Nanobody substitutions at the surface of a deaminase

On one helix of the target, a deaminase, sits an aspartate that met three side chains of the starting nanobody at once: a tyrosine, a leucine and a lysine. The structures described here were predicted, and every effect comes from a computed assessment of the interface, not from a measurement.

Target sequence: MSTTADPEFVDRTLEIARENVEDGGRPFSCLIVRDGEILAESPNLVAQTNNPVAHAETVAIEQACKRVGSEDLSGCDAYR

Starting nanobody: QVQLVESGGGLVQAGGSLRLSCAASGFTSDILQEGWYRQAPGKQRELVAAIILGKYINYADFVKGRFTISRGNAKNTVYLQMNSLSVEDTAVYYCATAIWDEARRRLPKYWGQGTQVTVSS

The predicted pose of the binder on its target:
């Protein structure tokens, strides 16, 4: 498990968060990364959906699992 | 090579109705958000309506029940039905869609070129 954040992923989370404010959302986002590759990205969607569980990490995990075809995200890091 | 094309804009009298369409092509993956935005001369672009995660619908406060966003099943088309139009609704209307790009491993937002809506008094 890496303790060093990759600058490109951190920059991407900030970009998504800024865009989300323009859409009426909270300034939060999440990336799910494995082996240096992004599997999913999501802003926080709670405000836009009135769904209290539509946090960025939750949505991103759902999308990552769908794309890999498995509930197992072993080896993934989450960037917020 | 995602492309979004708006249609249905035009000149309409106050109190009238228009239906905007946004046809999406070239996408092969998950849609996170589909939306309509507008920009009047001298103003910042603002959200009008969005469908989020394929089921949650969000309207800007100024819509006040006059507009309805919906999705066509057969054509990858998003609609904006606009009723009770006033001169304050005059703007260029854009559709935008956040779609997962598998090749780039990104969730970019794609934009159409816009369609003009003009409401006369």
């Amino acid at each position: 498990m890496s303790t060093t954040a990759d600058p490109e992923f951190v920059d991407r989370t900030l970009e998504i968060a800024r865009e989300n404010v323009e859409d009426g959302g909270r300034p939060f986002s999440c990336l799910i990364v494995r082996d240096g590759e992004i599997l999913a990205e999501s802003p926080n969607l709670v405000a836009q959906t009135n769904n209290p569980v539509a946090h960025a990490e939750t949505v991103a995990i759902e999308q990552a699992c769908k794309r890999v075809g498995s509930e197992d995200l072993s080896g993934c890091d989450a960037y917020r | 090579q995602v492309q979004l094309v708006e249609s249905g804009g035009g000149l309409v009298q106050a109190g009238g109705s228009l239906r905007l369409s946004c046809a999406a092509s070239g996408f092969t993956s998950d849609i996170l958000q589909e939306g309509w935005y507008r920009q009047a001369p001298g103003k910042q672009r603002e959200l009008v309506a969005a469908i989020i995660l394929g089921k949650y619908i969000n309207y800007a406060d100024f819509v006040k029940g006059r507009f309805t966003i919906s999705r066509g099943n057969a054509k990858n088309t998003v609609y904006l039905q606009m009723n009770s139009l006033s001169v304050e609704d005059t703007a260029v209307y854009y559709c935008a869609t956040a779609i997962w790009d598998e090749a780039r491993r990104r969730l970019p937002k794609y934009w159409g070129q816009g369609t003009q809506v003009t409401v006369s008094s």

With each chain numbered sequentially, not by an antibody scheme, that aspartate is D23, and its partners were the nanobody's Y37, L47 and K109. The three binding loops covered the rest of the site. CDR1 lay by the target's P43, K66 and R67, CDR2 along the stretch from L45 to N51, and CDR3 against the strand from E37 to E41.

The first candidate carried P108→V in CDR3, replacing a proline that grazed the target's R12. It was predicted to strengthen binding and became the current lead. Valine made no lasting contact, but the nanobody's W100 gained packing against target E41, while its R105 and R106 came off target I38. Removing proline's backbone constraint may have let the loop settle differently.

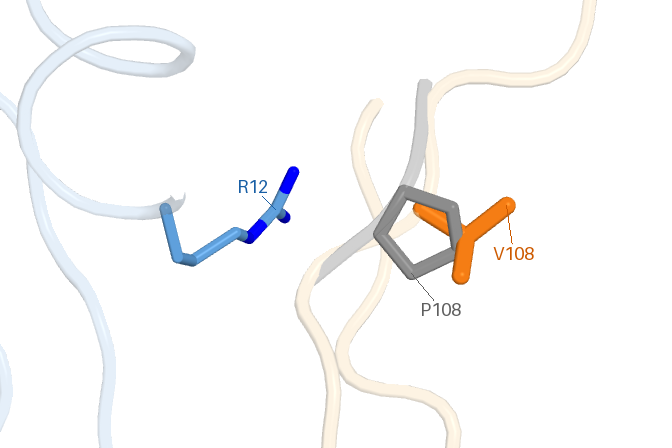
P108→V beside target R12, with the old side chain in gray, the new one in orange and target residues in blue. The close-ups each come from a single predicted structure, whose polar contacts are dashed; some don't hold up in repeat predictions, and the text doesn't count them.

In CDR2, L53→W replaced a leucine that rested on the target's L45. The substitution was predicted to be tolerated, without benefit, and was not kept. Tryptophan reached both L45 and V59, but the nanobody's I52 lost target L45 and its Y56 lost target N51. Those changes may have cancelled out.

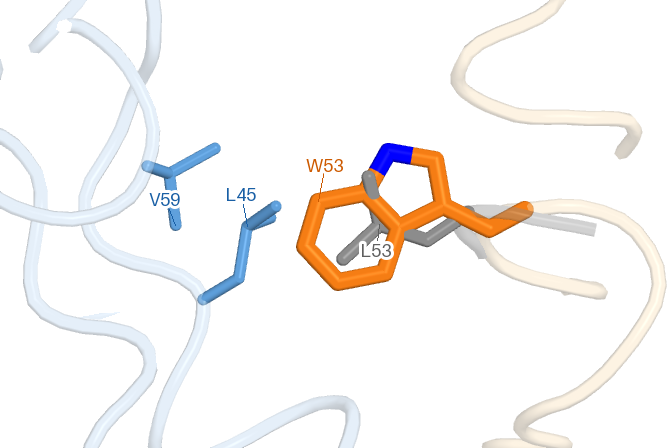
L53→W with target L45 and V59.

L32→K put a charge in CDR1 where leucine had lain against the target's P43. It was expected to hurt badly. Lysine formed a hydrogen bond with target Q63 but sat close to the positive R67. One polar bond was probably poor compensation for lost nonpolar packing and added repulsion.

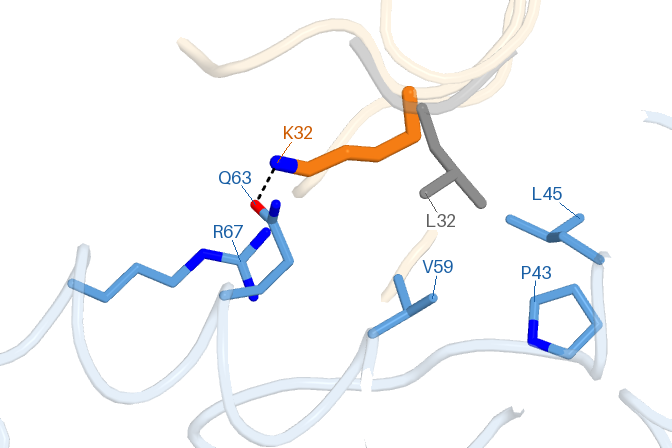
L32→K with target residues including P43, Q63 and R67.

Nearby in CDR1, D30→W replaced an aspartate that formed a salt bridge with the target's R67. Predicted binding was essentially unchanged, and the current lead stayed. Tryptophan leaned on target Q63, which may have made up for the missing charge pair.

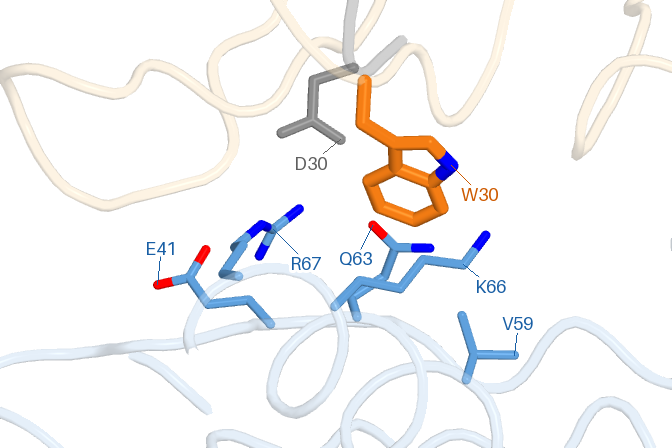
D30→W with target residues including Q63, K66 and R67.

K109→R exchanged one positive side chain for another in CDR3, where lysine paired with the target's D23. This was predicted to boost binding, and it joined V108 in the current lead. Arginine made the same salt bridge. Its flat guanidinium group can offer a carboxylate two hydrogen bonds, so better geometry is a plausible reason.

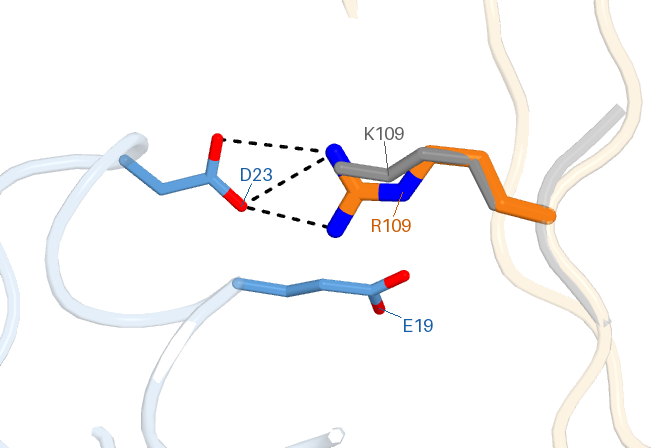
K109→R with target E19 and D23.

D30→Y revisited the CDR1 aspartate, which in the current lead paired with the target's K66 and R67. The candidate was predicted to weaken binding sharply. Tyrosine lay against target Q63 and K66, with no salt bridges. Lost charge alone cannot explain the result, because tryptophan had also removed it, and the contacts left the difference unresolved.

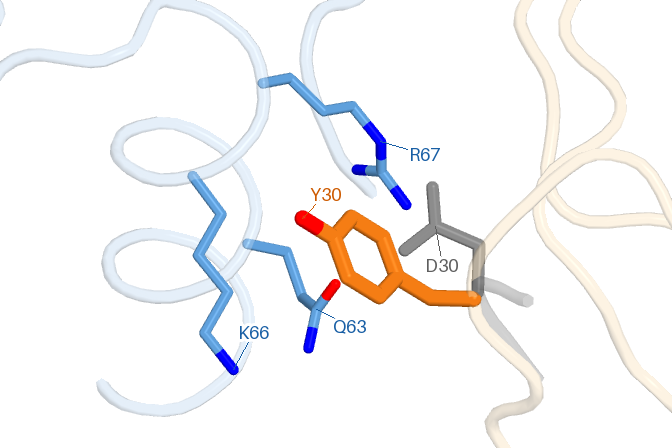
D30→Y with target Q63, K66 and R67.

I52→H altered a CDR2 isoleucine nestled against the target's L45, Q48 and T49. It was predicted to be highly damaging. Histidine kept L45 and Q48 but lost T49, and packing also disappeared between the nanobody's L32, Y56 and W100 and the target's P43, N51 and E41, respectively. A flat, polar ring seemingly fitted poorly enough to disturb all three loops.

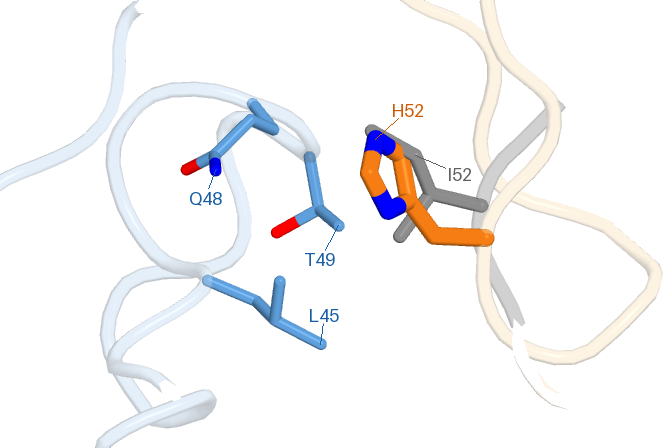
I52→H with target L45, Q48 and T49.

In CDR3, R106→N removed a positive charge that sat close to another, the target's R12. Binding was predicted to diminish greatly. Asparagine relieved the apparent repulsion and even made a hydrogen bond to target E41, so the contacts did not account for the loss. Arginine may have been useful for longer-range attraction to this acidic target.

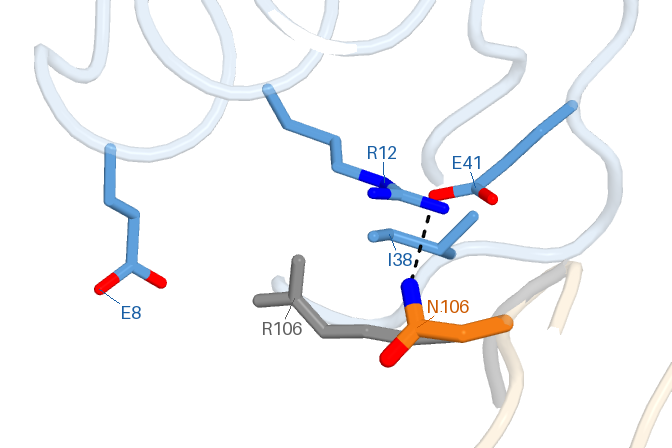
R106→N with target E8, R12, I38 and E41.

R106→K changed the same arginine beside target R12 while preserving its charge. This was expected to hurt, though less severely. Lysine also sat near R12. Together, the two candidates suggested that positive charge helped here and that arginine's reach or shape added something more.

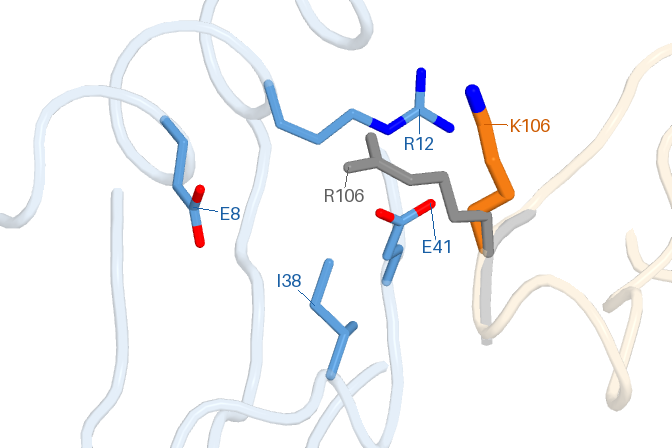
R106→K with target E8, R12, I38 and E41.

R109→F placed an aromatic ring where the CDR3 arginine paired with the target's D23. It was predicted to be very damaging. No reliable binding arrangement emerged, so new contacts could not be read. Phenylalanine cannot form a salt bridge as lysine and arginine did, which is the likely cause.

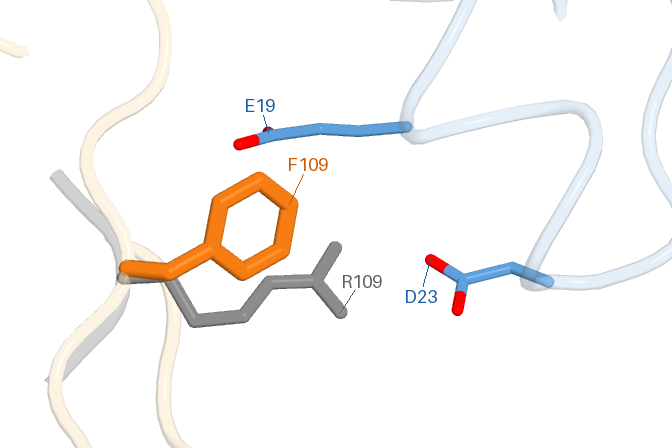
R109→F, with the variant laid onto the earlier design's pose, beside target E19 and D23.

R105→F made the same exchange at a CDR3 arginine that, in the current lead, only brushed the target's E37, I38 and E41. It was predicted to weaken binding greatly. The ring settled against target R67, which lost its salt bridge to the nanobody's D30, while the nanobody's R106 regained target I38. Removing a positive charge near two glutamates may have been the main cost.

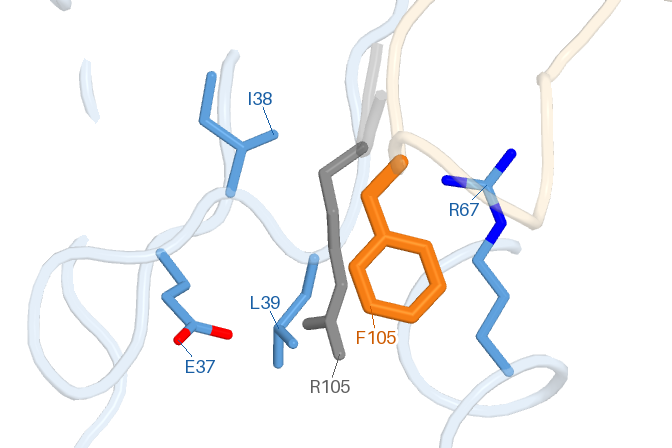
R105→F with target E37, I38, L39 and R67.

Back in CDR2, L53→I swapped the leucine on target L45 for its isomer. The substitution was expected to hurt a great deal. Isoleucine made only glancing contact with L45. Because it branches closer to the backbone, it probably could not put its bulk where leucine had.

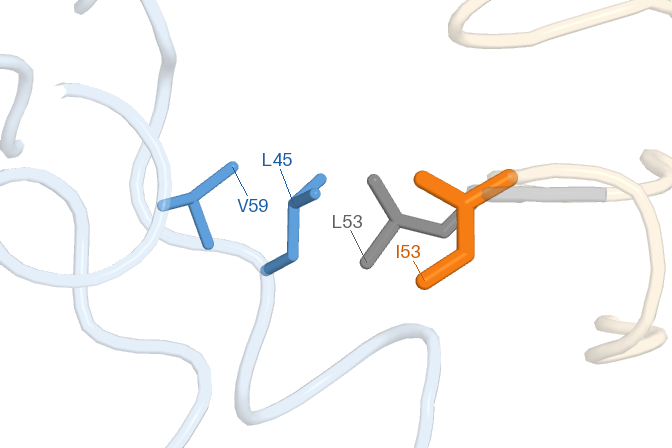
L53→I with target L45 and V59.

W100→L shrank the CDR3 tryptophan that spread across the target's I38, L39, A40, E41 and R67. Predicted binding diminished steeply. The complex could not be modelled with any certainty, but leucine was presumably too small to cover the strand as the broad indole ring had.

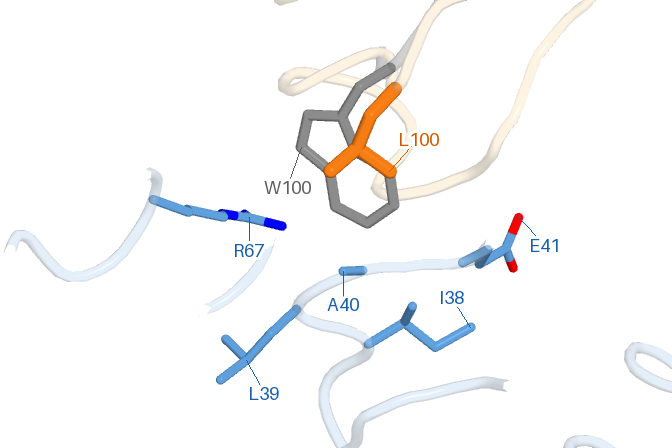
W100→L with target I38, L39, A40, E41 and R67.

L53→M put a flexible, unbranched chain in place of the CDR2 leucine on target L45. It was predicted to weaken binding. Methionine touched both L45 and V59, while the nanobody's D30 lost its bridge to target R67. As with tryptophan, reaching V59 brought no net gain, suggesting that fit mattered more than reach.

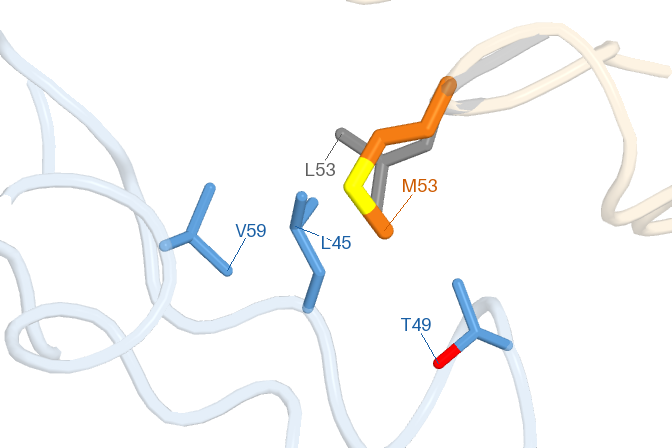
L53→M with target L45, T49 and V59.

A98→Y enlarged a CDR3 alanine that had no consistent contact with the target. It was predicted to be advantageous and entered the current lead alongside V108 and R109. Tyrosine just reached the target's helical I16 and E19. It may have filled spare room or supported the loop, though such faint contacts left the reason uncertain.

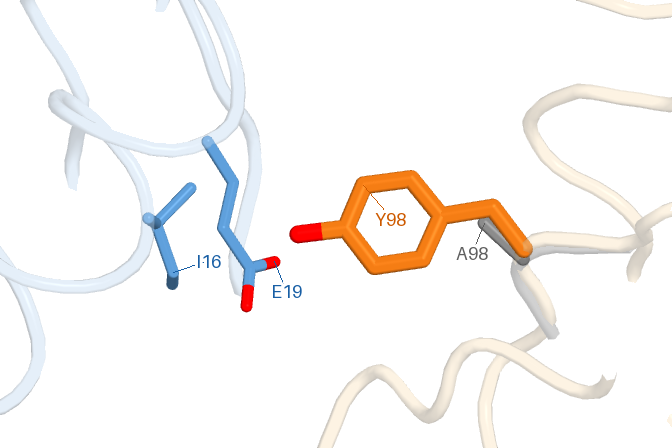
A98→Y with target I16 and E19.

D30→N neutralized the CDR1 aspartate that paired with the target's K66 and R67. The change was predicted to be tolerated, with no real gain, so aspartate stayed. Asparagine only skimmed target Q63, K66 and R67, and the nanobody's R106 gained packing against target R12. The salt bridges at position 30 thus appeared dispensable.

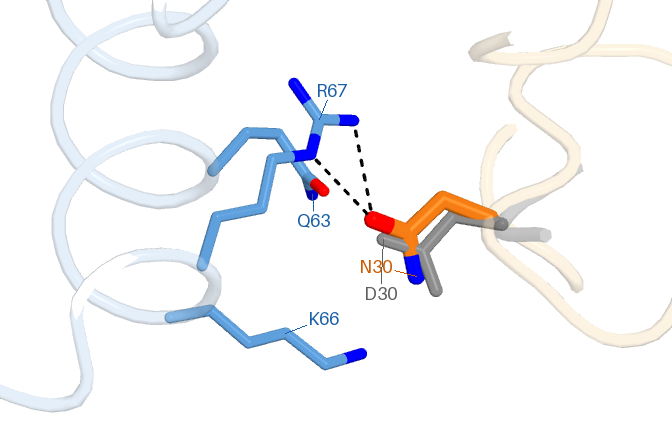
D30→N with target Q63, K66 and R67.

Q33→A trimmed a CDR1 glutamine that lightly touched the target's D23. This was expected to hurt severely. Alanine sat against target P43, a new contact that did not explain the drop. Glutamine may have supported the polar surroundings of D23 or the shape of the nanobody's loops.

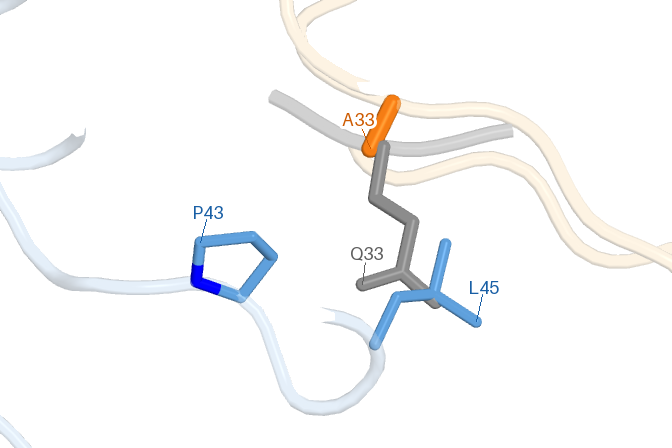
Q33→A, with the old binder laid onto the new pose, beside target P43 and L45.

R106→Y brought an aromatic ring to the CDR3 position where arginine sat near target R12. It was predicted to diminish binding. Tyrosine made only marginal contact with target R12 and E41. Although uncharged, it cost less than asparagine had, hinting that size counted here as well as charge.

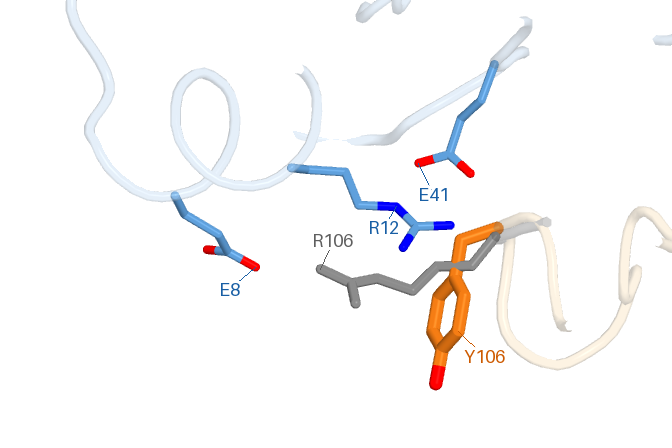
R106→Y with target E8, R12 and E41.

The best design overall carried A98→Y + P108→V + K109→R. Together these substitutions were predicted to strengthen binding greatly over the start, with moderate confidence in the modelled interface.

Final nanobody: QVQLVESGGGLVQAGGSLRLSCAASGFTSDILQEGWYRQAPGKQRELVAAIILGKYINYADFVKGRFTISRGNAKNTVYLQMNSLSVEDTAVYYCATYIWDEARRRLVRYWGQGTQVTVSS

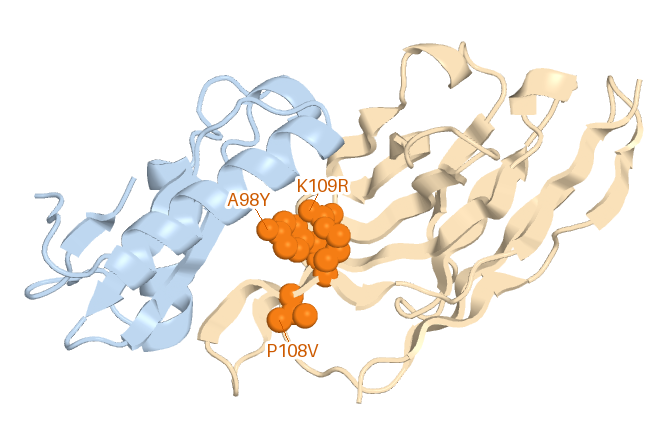
The whole final complex, with the target in pale blue, the nanobody in pale orange and side chains that differ from the start as orange spheres.

Against this target, the predictions favored a CDR3 with a broad tryptophan at 100 to cover the target's strand and a positive residue at 109, preferably arginine, to pair with target D23. They also favored arginines at 105 and 106, tyrosine over alanine at 98, and valine over proline at 108. In the other loops, they preferred the nonpolar L32, I52 and L53 on the target patch around P43 and L45, along with glutamine at 33. The nanobody's Y37, L47, Y56, N58 and L107 also made contacts but were never varied.

The changes to avoid, by the same predictions, were shrinking W100, trimming Q33, putting lysine at 32 or histidine at 52, and replacing the arginines at 105, 106 or 109, even to relieve an apparent charge clash. Chemical resemblance was an unreliable guide: position 53 tolerated tryptophan but not isoleucine or methionine, and position 30 accepted asparagine or tryptophan but not tyrosine.